The target is a YHS domain-containing protein from Pseudomonadota.

Target sequence: MTLTRRRAIAIALASMTAGFPVLAEELISTDSSNLALSGYDPVAYFTQSKPVEGSPDINLEWQGANWQFASPEHRAMFADNPDKYAPRYGGFCAGGMSLGRKTVVDPEAWMIVDGKLFMGGSHGAIAYMEKDTDEKIAKADKNWETLGVTN

Starting nanobody, numbered sequentially along the chain: EVQLLESGGGEVQPGGSLRLSCAASGSISRYSFLSWYRQAPGKQREWVSTIGVDDVTNYAESVKGRFTISRDNAKNTLYLQMSSLRAEDTAVYYCARTLSGSSWRTDNASYWGQGTLVTVKP

The predicted pose of the binder on its target:
Amino acid sequence: MTLTRRRAIAIALASMTAGFPVLAEELISTDSSNLALSGYDPVAYFTQSKPVEGSPDINLEWQGANWQFASPEHRAMFADNPDKYAPRYGGFCAGGMSLGRKTVVDPEAWMIVDGKLFMGGSHGAIAYMEKDTDEKIAKADKNWETLGVTN
Amino acid sequence: EVQLLESGGGEVQPGGSLRLSCAASGSISRYSFLSWYRQAPGKQREWVSTIGVDDVTNYAESVKGRFTISRDNAKNTLYLQMSSLRAEDTAVYYCARTLSGSSWRTDNASYWGQGTLVTVKP
């Protein structure tokens, strides 16, 4: 279990408390500047059926990460219903998640199943997920219960 | 696995119309990207049209304005309404499903039907 949270802003050092707070693990896959999905617009996969880069000027903080959008309209859609548009498993690779690990993704490697966005680390990871899809999603969901929580 | 079966092909005069259907053996709402492709004799298979989430449609430039893709999730059926048909539209037409929406390229389709032949007479 990892106890670190990836953020651009330093966490205050008031954590001298002896308790065992459950800290957020990496809930959202981000780069070193806390940018989710490499700056790609998560709504565009739904509205335009393709990966579209967002703009640094059109952004929103959600779940501790910075999300970028191609339009103010897409930002508003995400803000209104983030559970619909955010990629499953915090944007970590679905194939990796089905195998019990967090791996980074390629914004060009994606699929939508039953109205939910899944990312892959490669087109090969997406091809892996396309076989026995329901079983692999169920495994990824189960693994996310432990990997996607802060203790 | 969802299986796909195309129908509605046939012979038609230039300027005519046809409607192709693609019956799926299971729910197509689960697969958010459904596409039509075609392959003319001696040519590589080419993308024709895709319908994605929220019924967002995309068309190859060669068919834009003449073809309309649609789907009926309740009947698990994809349609291609073709009008103003031309000789170059002669091909075997295939429907396909794609879980990956990375592009309209043929290498992204998970499976293909057997195809339905459309012949536009010269």
């Amino acid at each position: 279990m990892t106890l670190t949270r990836r953020r651009a802003i330093a966490i205050a050092l008031a954590s001298m408390t002896a308790g065992f707070p459950v800290l957020a693990e990496e809930l959202i896959s981000t780069d070193s500047s806390n940018l989710a999905l490499s700056g790609y617009d998560p709504v565009a996969y739904f509205t335009q059926s393709k990966p579209v880069e967002g703009s640094p000027d059109i952004n929103l903080e959600w779940q501790g990460a910075n999300w970028q959008f191609a339009s103010p309209e897409h930002r508003a859609m995400f803000a209104d219903n983030p559970d619909k548009y955010a990629p499953r498993y915090g944007g970590f690779c679905a194939g990796g998640m089905s195998l019990g690990r967090k791996t980074v993704v390629d914004p060009e490697a994606w699929m939508i199943v039953d109205g939910k966005l899944f990312m892959g680390g490669s087109h090969g990871a997406i091809a892996y997920m396309e076989k026995d899809t329901d079983e692999k999603i169920a495994k990824a969901d189960k693994n996310w219960e432990t990997l996607g929580v802060t203790n | 696995e969802v299986q796909l079966l195309e129908s509605g092909g046939g012979e038609v005069q230039p300027g005519g119309s046809l409607r192709l259907s693609c019956a799926a053996s299971g729910s197509i709402s689960r697969y958010s990207f459904l596409s039509w492709y075609r392959q003319a004799p001696g040519k590589q298979r080419e993308w024709v049209s895709t319908i994605g989430v929220d019924d967002v449609t995309n068309y190859a430039e060669s068919v834009k304005g003449r073809f309309t893709i649609s789907r009926d999730n309740a009947k698990n059926t994809l349609y291609l309404q073709m009008s103003s048909l031309r000789a170059e539209d002669t091909a075997v037409y295939y429907c396909a499903r794609t879980l990956s929406g990375s592009s309209w390229r043929t290498d992204n389709a998970s499976y293909w039907g057997q195809g339905t032949l459309v012949t536009v007479k010269p």

Every structure and outcome here is predicted by computation, and none is measured.

Problem: What happens when the starting nanobody takes R30N in its first binding loop, CDR1, with S100T and S110V in CDR3?

Solution: The design ranks lower than the start. It gives up a positive charge and gains two branched side chains, but neither nanobody has a reliable placement on the target, so contacts cannot explain the difference.

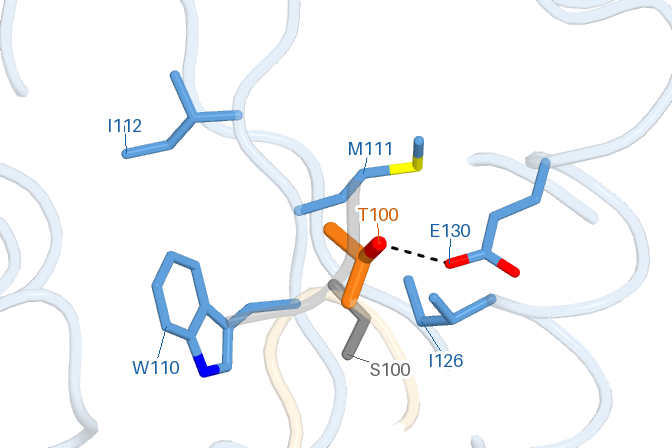
S100T is shown near target W110, M111 and E130, with the old side chain gray, the new one orange and target residues blue. Only one of the repeated predictions is pictured each time, with dashes for its possible hydrogen bonds; only those that persist from model to model count as bonds in the text.

Problem: How does the start respond to F33W in CDR1 together with G101N in CDR3?

Solution: Computed binding goes down. One aromatic side chain grows and a flexible glycine gains an amide. The docking remains uncertain, and the two effects cannot be separated.

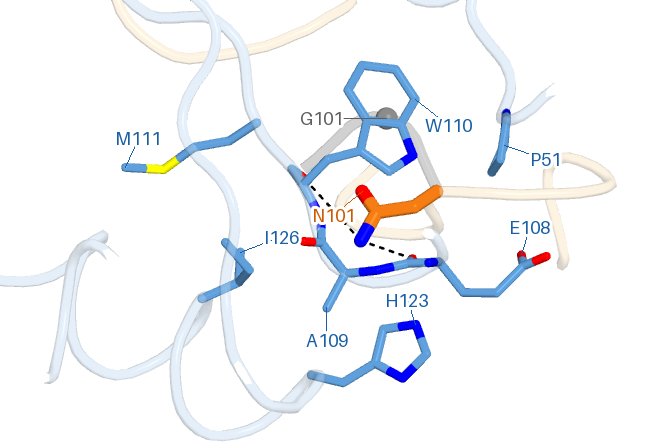
G101N is shown with target A109, W110, H123 and I126.

Problem: What does S100K do on its own?

Solution: Predicted binding is weaker than for the start. A long, positive lysine apparently suits this CDR3 position less than serine, though there is no trustworthy pose to show why.

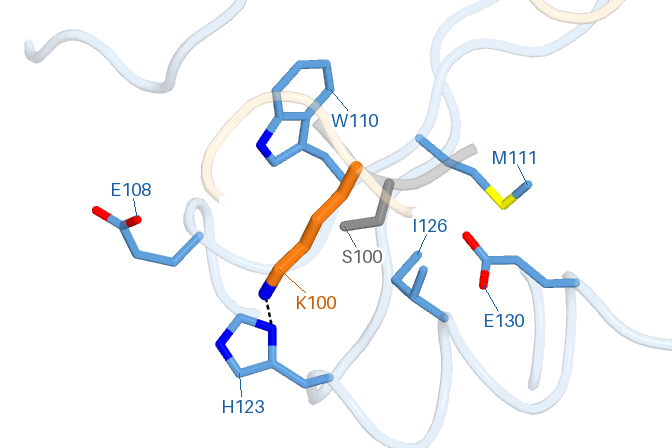
S100K appears with target E108, W110, M111 and E130.

Problem: Suppose the only mutation is F33Y, which adds a hydroxyl to a CDR1 ring. Where does the design rank?

Solution: It ranks lower than the start, again without a settled position on the target. Phenylalanine is favored over tyrosine in this background, for reasons the model leaves open.

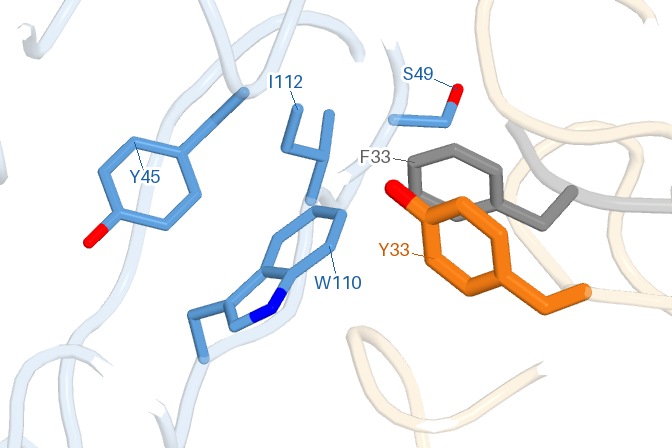
F33Y is drawn with target Y45, S49, W110 and I112.

Problem: What follows from pairing S100Y with S102G in CDR3?

Solution: Computed binding drops below that of the start. One serine becomes a bulky aromatic and the other loses its side chain, but the complex is too uncertain to blame either.

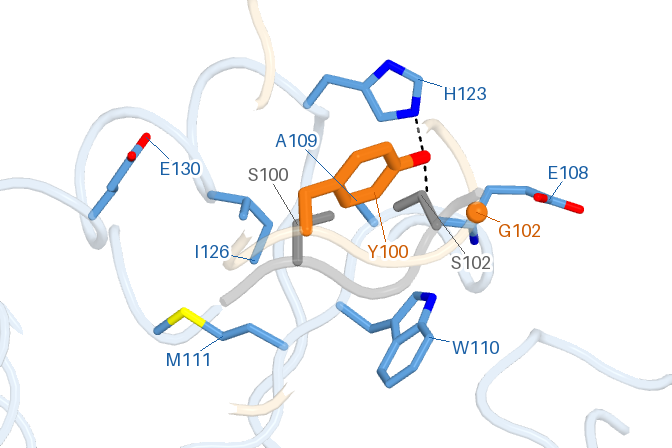
S100Y and S102G are shown with target W110, H123, I126 and E130.

Problem: How does D54Y, in CDR2, compare with the start?

Solution: Its predicted binding is weaker. A short acidic side chain gives way to a large neutral ring, so either charge or size could matter. No dependable contacts distinguish the two.

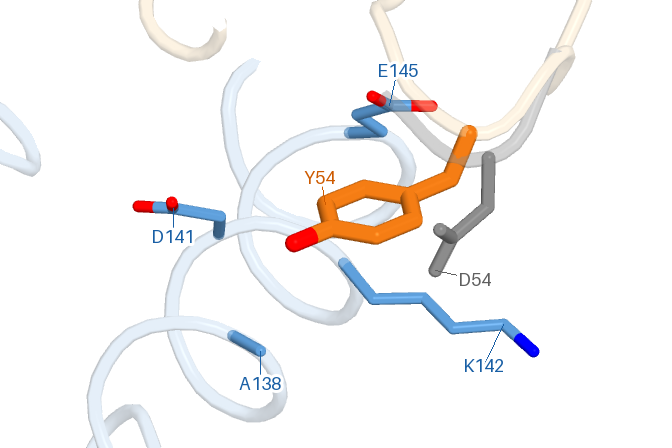
D54Y appears with target D141, K142 and E145, with the old binder laid onto the new pose.

Problem: What is the effect of G101S alone in CDR3?

Solution: The design ranks lower, and the start remains the running best. Even a small side chain is costly here, perhaps because the loop needs glycine's backbone freedom, although neither design docks clearly enough to check.

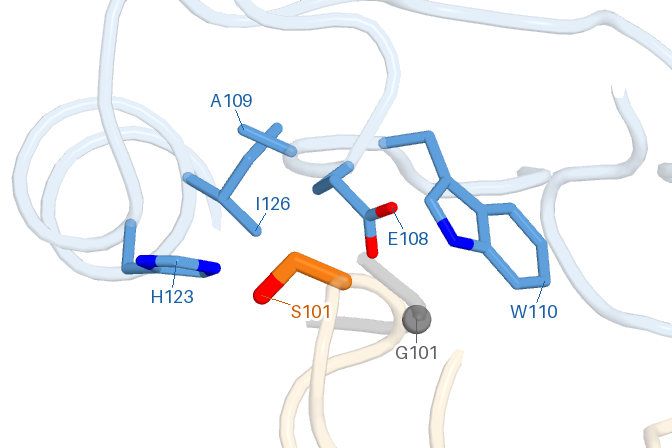
G101S is shown with target W110, H123 and I126, with the old binder overlaid on the new pose.

Problem: What if S32T in CDR1 joins L99Y and S102G in CDR3?

Solution: Computed binding goes down relative to the start. Two side chains grow and a third disappears, with no credible binding arrangement emerging to explain the result.

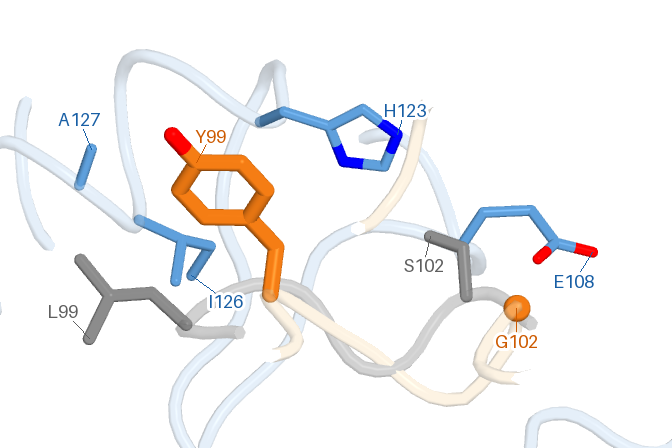
L99Y and S102G appear with target E108, H123 and I126, with the old binder placed on the new pose.

Problem: How do R30Y in CDR1 and S100A in CDR3 fare together?

Solution: Predicted binding is stronger, and this design becomes the running best. Where the start has no reliable pose, this nanobody has a defined site. Its Y30 rests against target V113 and D134, hydrogen bonds to D134, and forms a backbone-to-backbone hydrogen bond with target D114. Binder A100 lies against E130, in a target helix, and hydrogen bonds to it through the binder's backbone.

Tyrosine plausibly suits this mixed patch by offering a ring to the valine and a polar group to the aspartate, while alanine may let CDR3 sit close. Both mutations carry forward, and neither can take the credit alone.

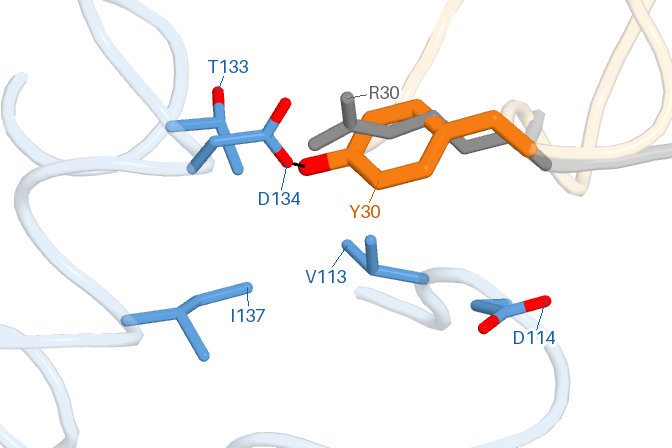
R30Y is shown with target V113, D114, T133 and D134.

Problem: On this running best, what do S32T in CDR1 and G101Q in CDR3 do?

Solution: Computed binding falls sharply, and the pose becomes uncertain. Before the mutations, binder S32 touches target I112 and hydrogen bonds to its backbone, while binder G101 pairs backbone to backbone with target W110. Both partners lie in one target strand. Larger side chains may obstruct such a close approach, though either mutation could be responsible.

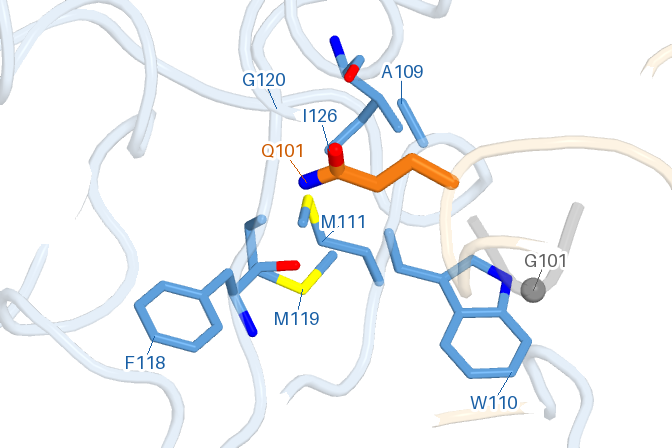
G101Q appears with target W110, M111 and I126, with the variant laid onto the earlier design's pose.

Problem: What about S32F in CDR1 combined with S102R in CDR3?

Solution: This design ranks far lower than the running best. The original serines hydrogen bond to the target, S32 to the I112 backbone and S102 to H123, whereas the variant cannot be placed reliably. A phenyl ring may be too large beside the strand, but the arginine's share is unknown.

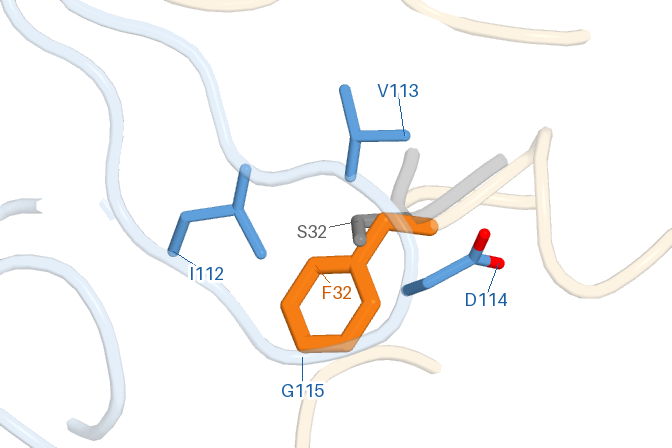
S32F is drawn with target I112, V113, D114 and G115.

Problem: How does the running best respond to three CDR3 mutations, G101V, S102H and S110N?

Solution: Predicted binding is much weaker. In the running best, binder G101 bonds to the backbone of target W110, binder S102 bonds to target H123, and binder S110 only grazes target E130. The variant has no dependable pose. A branched valine might disturb the backbone pairing, but this design cannot single it out.

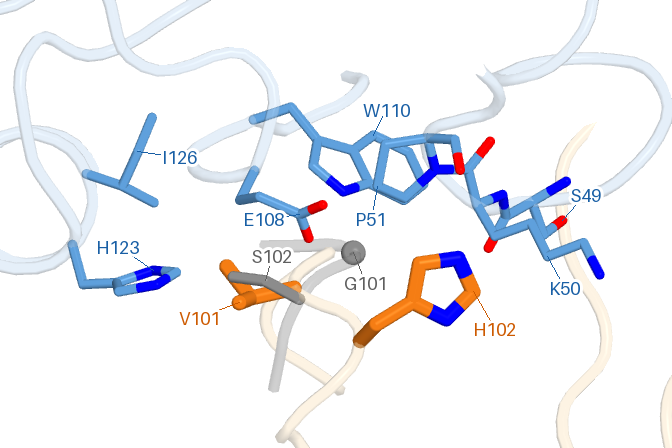
G101V and S102H appear with target W110, H123 and I126, with the variant overlaid on the earlier design's pose.

Problem: What does S102H do by itself?

Solution: Computed binding goes up greatly, and the mutation joins the running best. Serine's hydrogen bond to target H123 gives way to histidine packing against both H123 and I126. The ring probably covers this helical surface better than a small hydroxyl can.

The interface also shifts elsewhere. Binder D54 and V56 gain contact with target F46 and Q48, respectively. Binder S32 trades its packing on target I112 for a backbone-to-backbone bond, while binder L99 loses its own backbone bond to I112 and its contact with target V113. The previous design's loss therefore seems to come from G101V, S110N or the combination, a reminder that a poor group can hide a useful mutation.

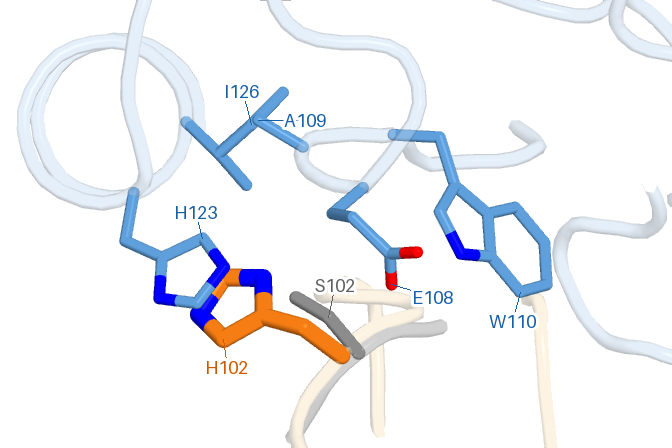
S102H is shown with target E108, W110, H123 and I126.

Problem: With H102 in place, what comes of S32A in CDR1 plus T98G and S103R in CDR3?

Solution: The design ranks higher, and all three mutations carry forward. Binder S103 has no consistent partner, but R103 reaches target E130 to form a salt bridge. Binder A32 gives up serine's hydrogen bonds and nestles against target I112, a reasonable match for a methyl group. Position 98 makes no lasting target contact as either threonine or glycine.

Binder L99 also recovers its backbone bond to target I112 and its contact with V113, while target E130 loses its contact with binder L99 and its bond to binder A100. The new charge pair and restored strand contacts are plausible reasons for the gain, but the mutations are not separated here.

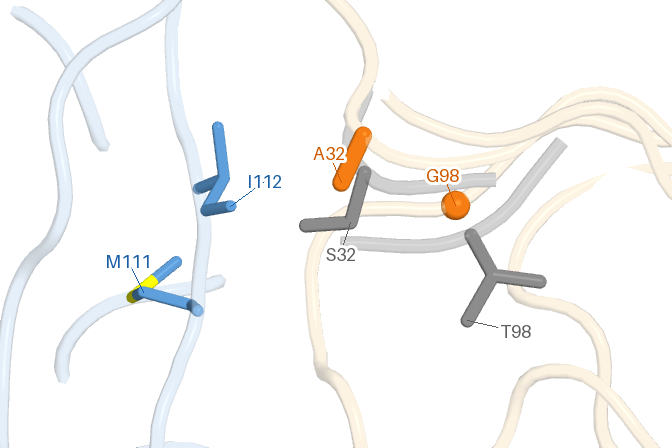
S32A and T98G are drawn with target M111 and I112.

Problem: Where does the design land with Y30R in CDR1 and both H102L and W104Y in CDR3?

Solution: It ranks far lower than the running best. Binder R30 keeps the backbone bond and packing with target D114 and forms salt bridges to D114 and D134, but lacks tyrosine's packing on target V113 and D134. Binder L102 loses histidine's contact with target H123. Binder W104 only brushes target S49, whereas Y104 leans on target E108.

Elsewhere, the backbones of binder V53 and A100 gain bonds to target S49 and E130, respectively. However, binder D54 loses its salt bridge to target K84, and binder V56 leaves target T47 and Q48. The new polar contacts apparently fail to repay the losses across all three loops, though no single mutation can be blamed.

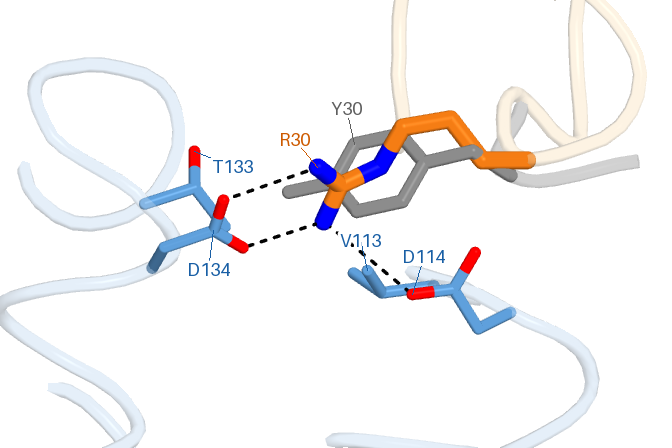
Y30R appears with target V113, D114, T133 and D134.

Problem: What happens with A32I in CDR1 and G101M in CDR3?

Solution: Predicted binding is far weaker than for the running best, and the nanobody no longer docks convincingly. Before the change, binder A32 fits against target I112 and binder G101 bonds to the backbone of target W110. As with the other enlargements at these positions, crowding along the strand is a likely explanation, even though the new side chains are hydrophobic like those target residues.

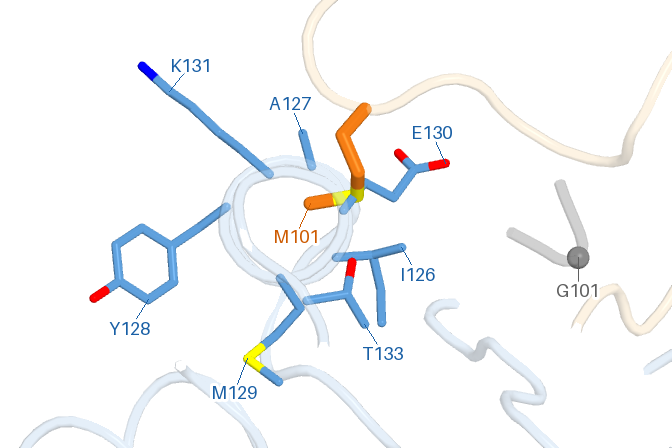
G101M is shown with target I126, M129 and E130, with the variant placed on the earlier design's pose.

Problem: How does R103P alone, in CDR3, affect the running best?

Solution: Computed binding goes down steeply, so R103 stays. Proline loses arginine's salt bridge to target E130 and finds no stable partner. The backbone bond between binder G101 and target W110 also disappears. Proline's rigid ring may reshape the loop, so the cost need not come from the lost charge alone.

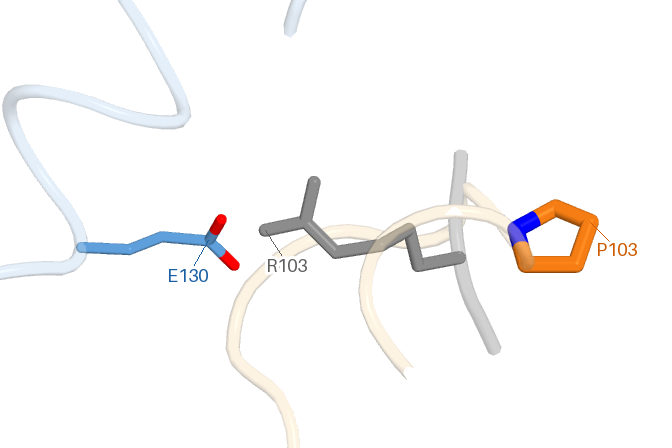
R103P is drawn with target E130.

The best design overall carries R30Y, S32A, T98G, S100A, S102H and S103R. It ranks far higher than the start, and its interface is predicted with moderate confidence.

Final sequence: EVQLLESGGGEVQPGGSLRLSCAASGSISYYAFLSWYRQAPGKQREWVSTIGVDDVTNYAESVKGRFTISRDNAKNTLYLQMSSLRAEDTAVYYCARGLAGHRWRTDNASYWGQGTLVTVKP

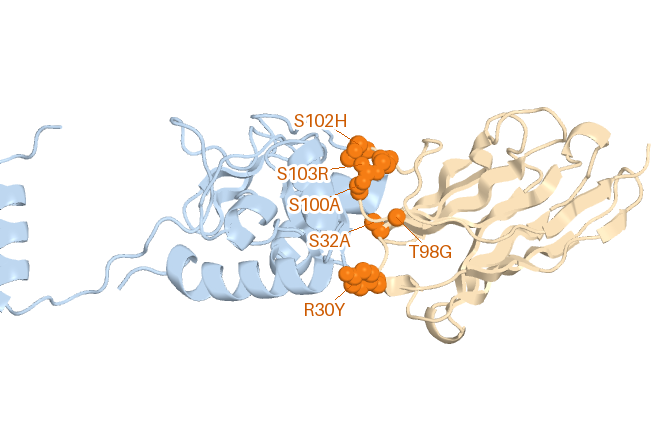
The whole final complex is shown with the target pale blue, the binder pale orange and side chains that differ from the start as orange spheres.

The predictions favor a binder that lies close along the target strand from W110 to V113. Binder L99 and G101 make backbone bonds to target I112 and W110, respectively, and L99 also packs against target M111, V113 and T133. Binder A32 and F33 add nonpolar contact with target I112 and W110. Glycine at 101 and a small side chain at 32 are preferred: every design that enlarges the glycine or goes beyond serine at 32 ranks lower, although most carry other mutations too.

Around that strand, the favored binder has tyrosine at 30 for target V113, D114 and D134, histidine at 102 for target H123, and arginine at 103 for target E130. Of these, only histidine shows a gain as a single mutation. In CDR2, nonpolar V53 meets target F46 and I112, V56 meets target T47 and Q48, and acidic D54 pairs with target K84.

The predictions argue against bulk at binder positions 32 and 101, proline at 103 and, more tentatively, anything larger than serine at 100. They favor keeping the close backbone fit and ring packing, and adding salt bridges only where those are preserved.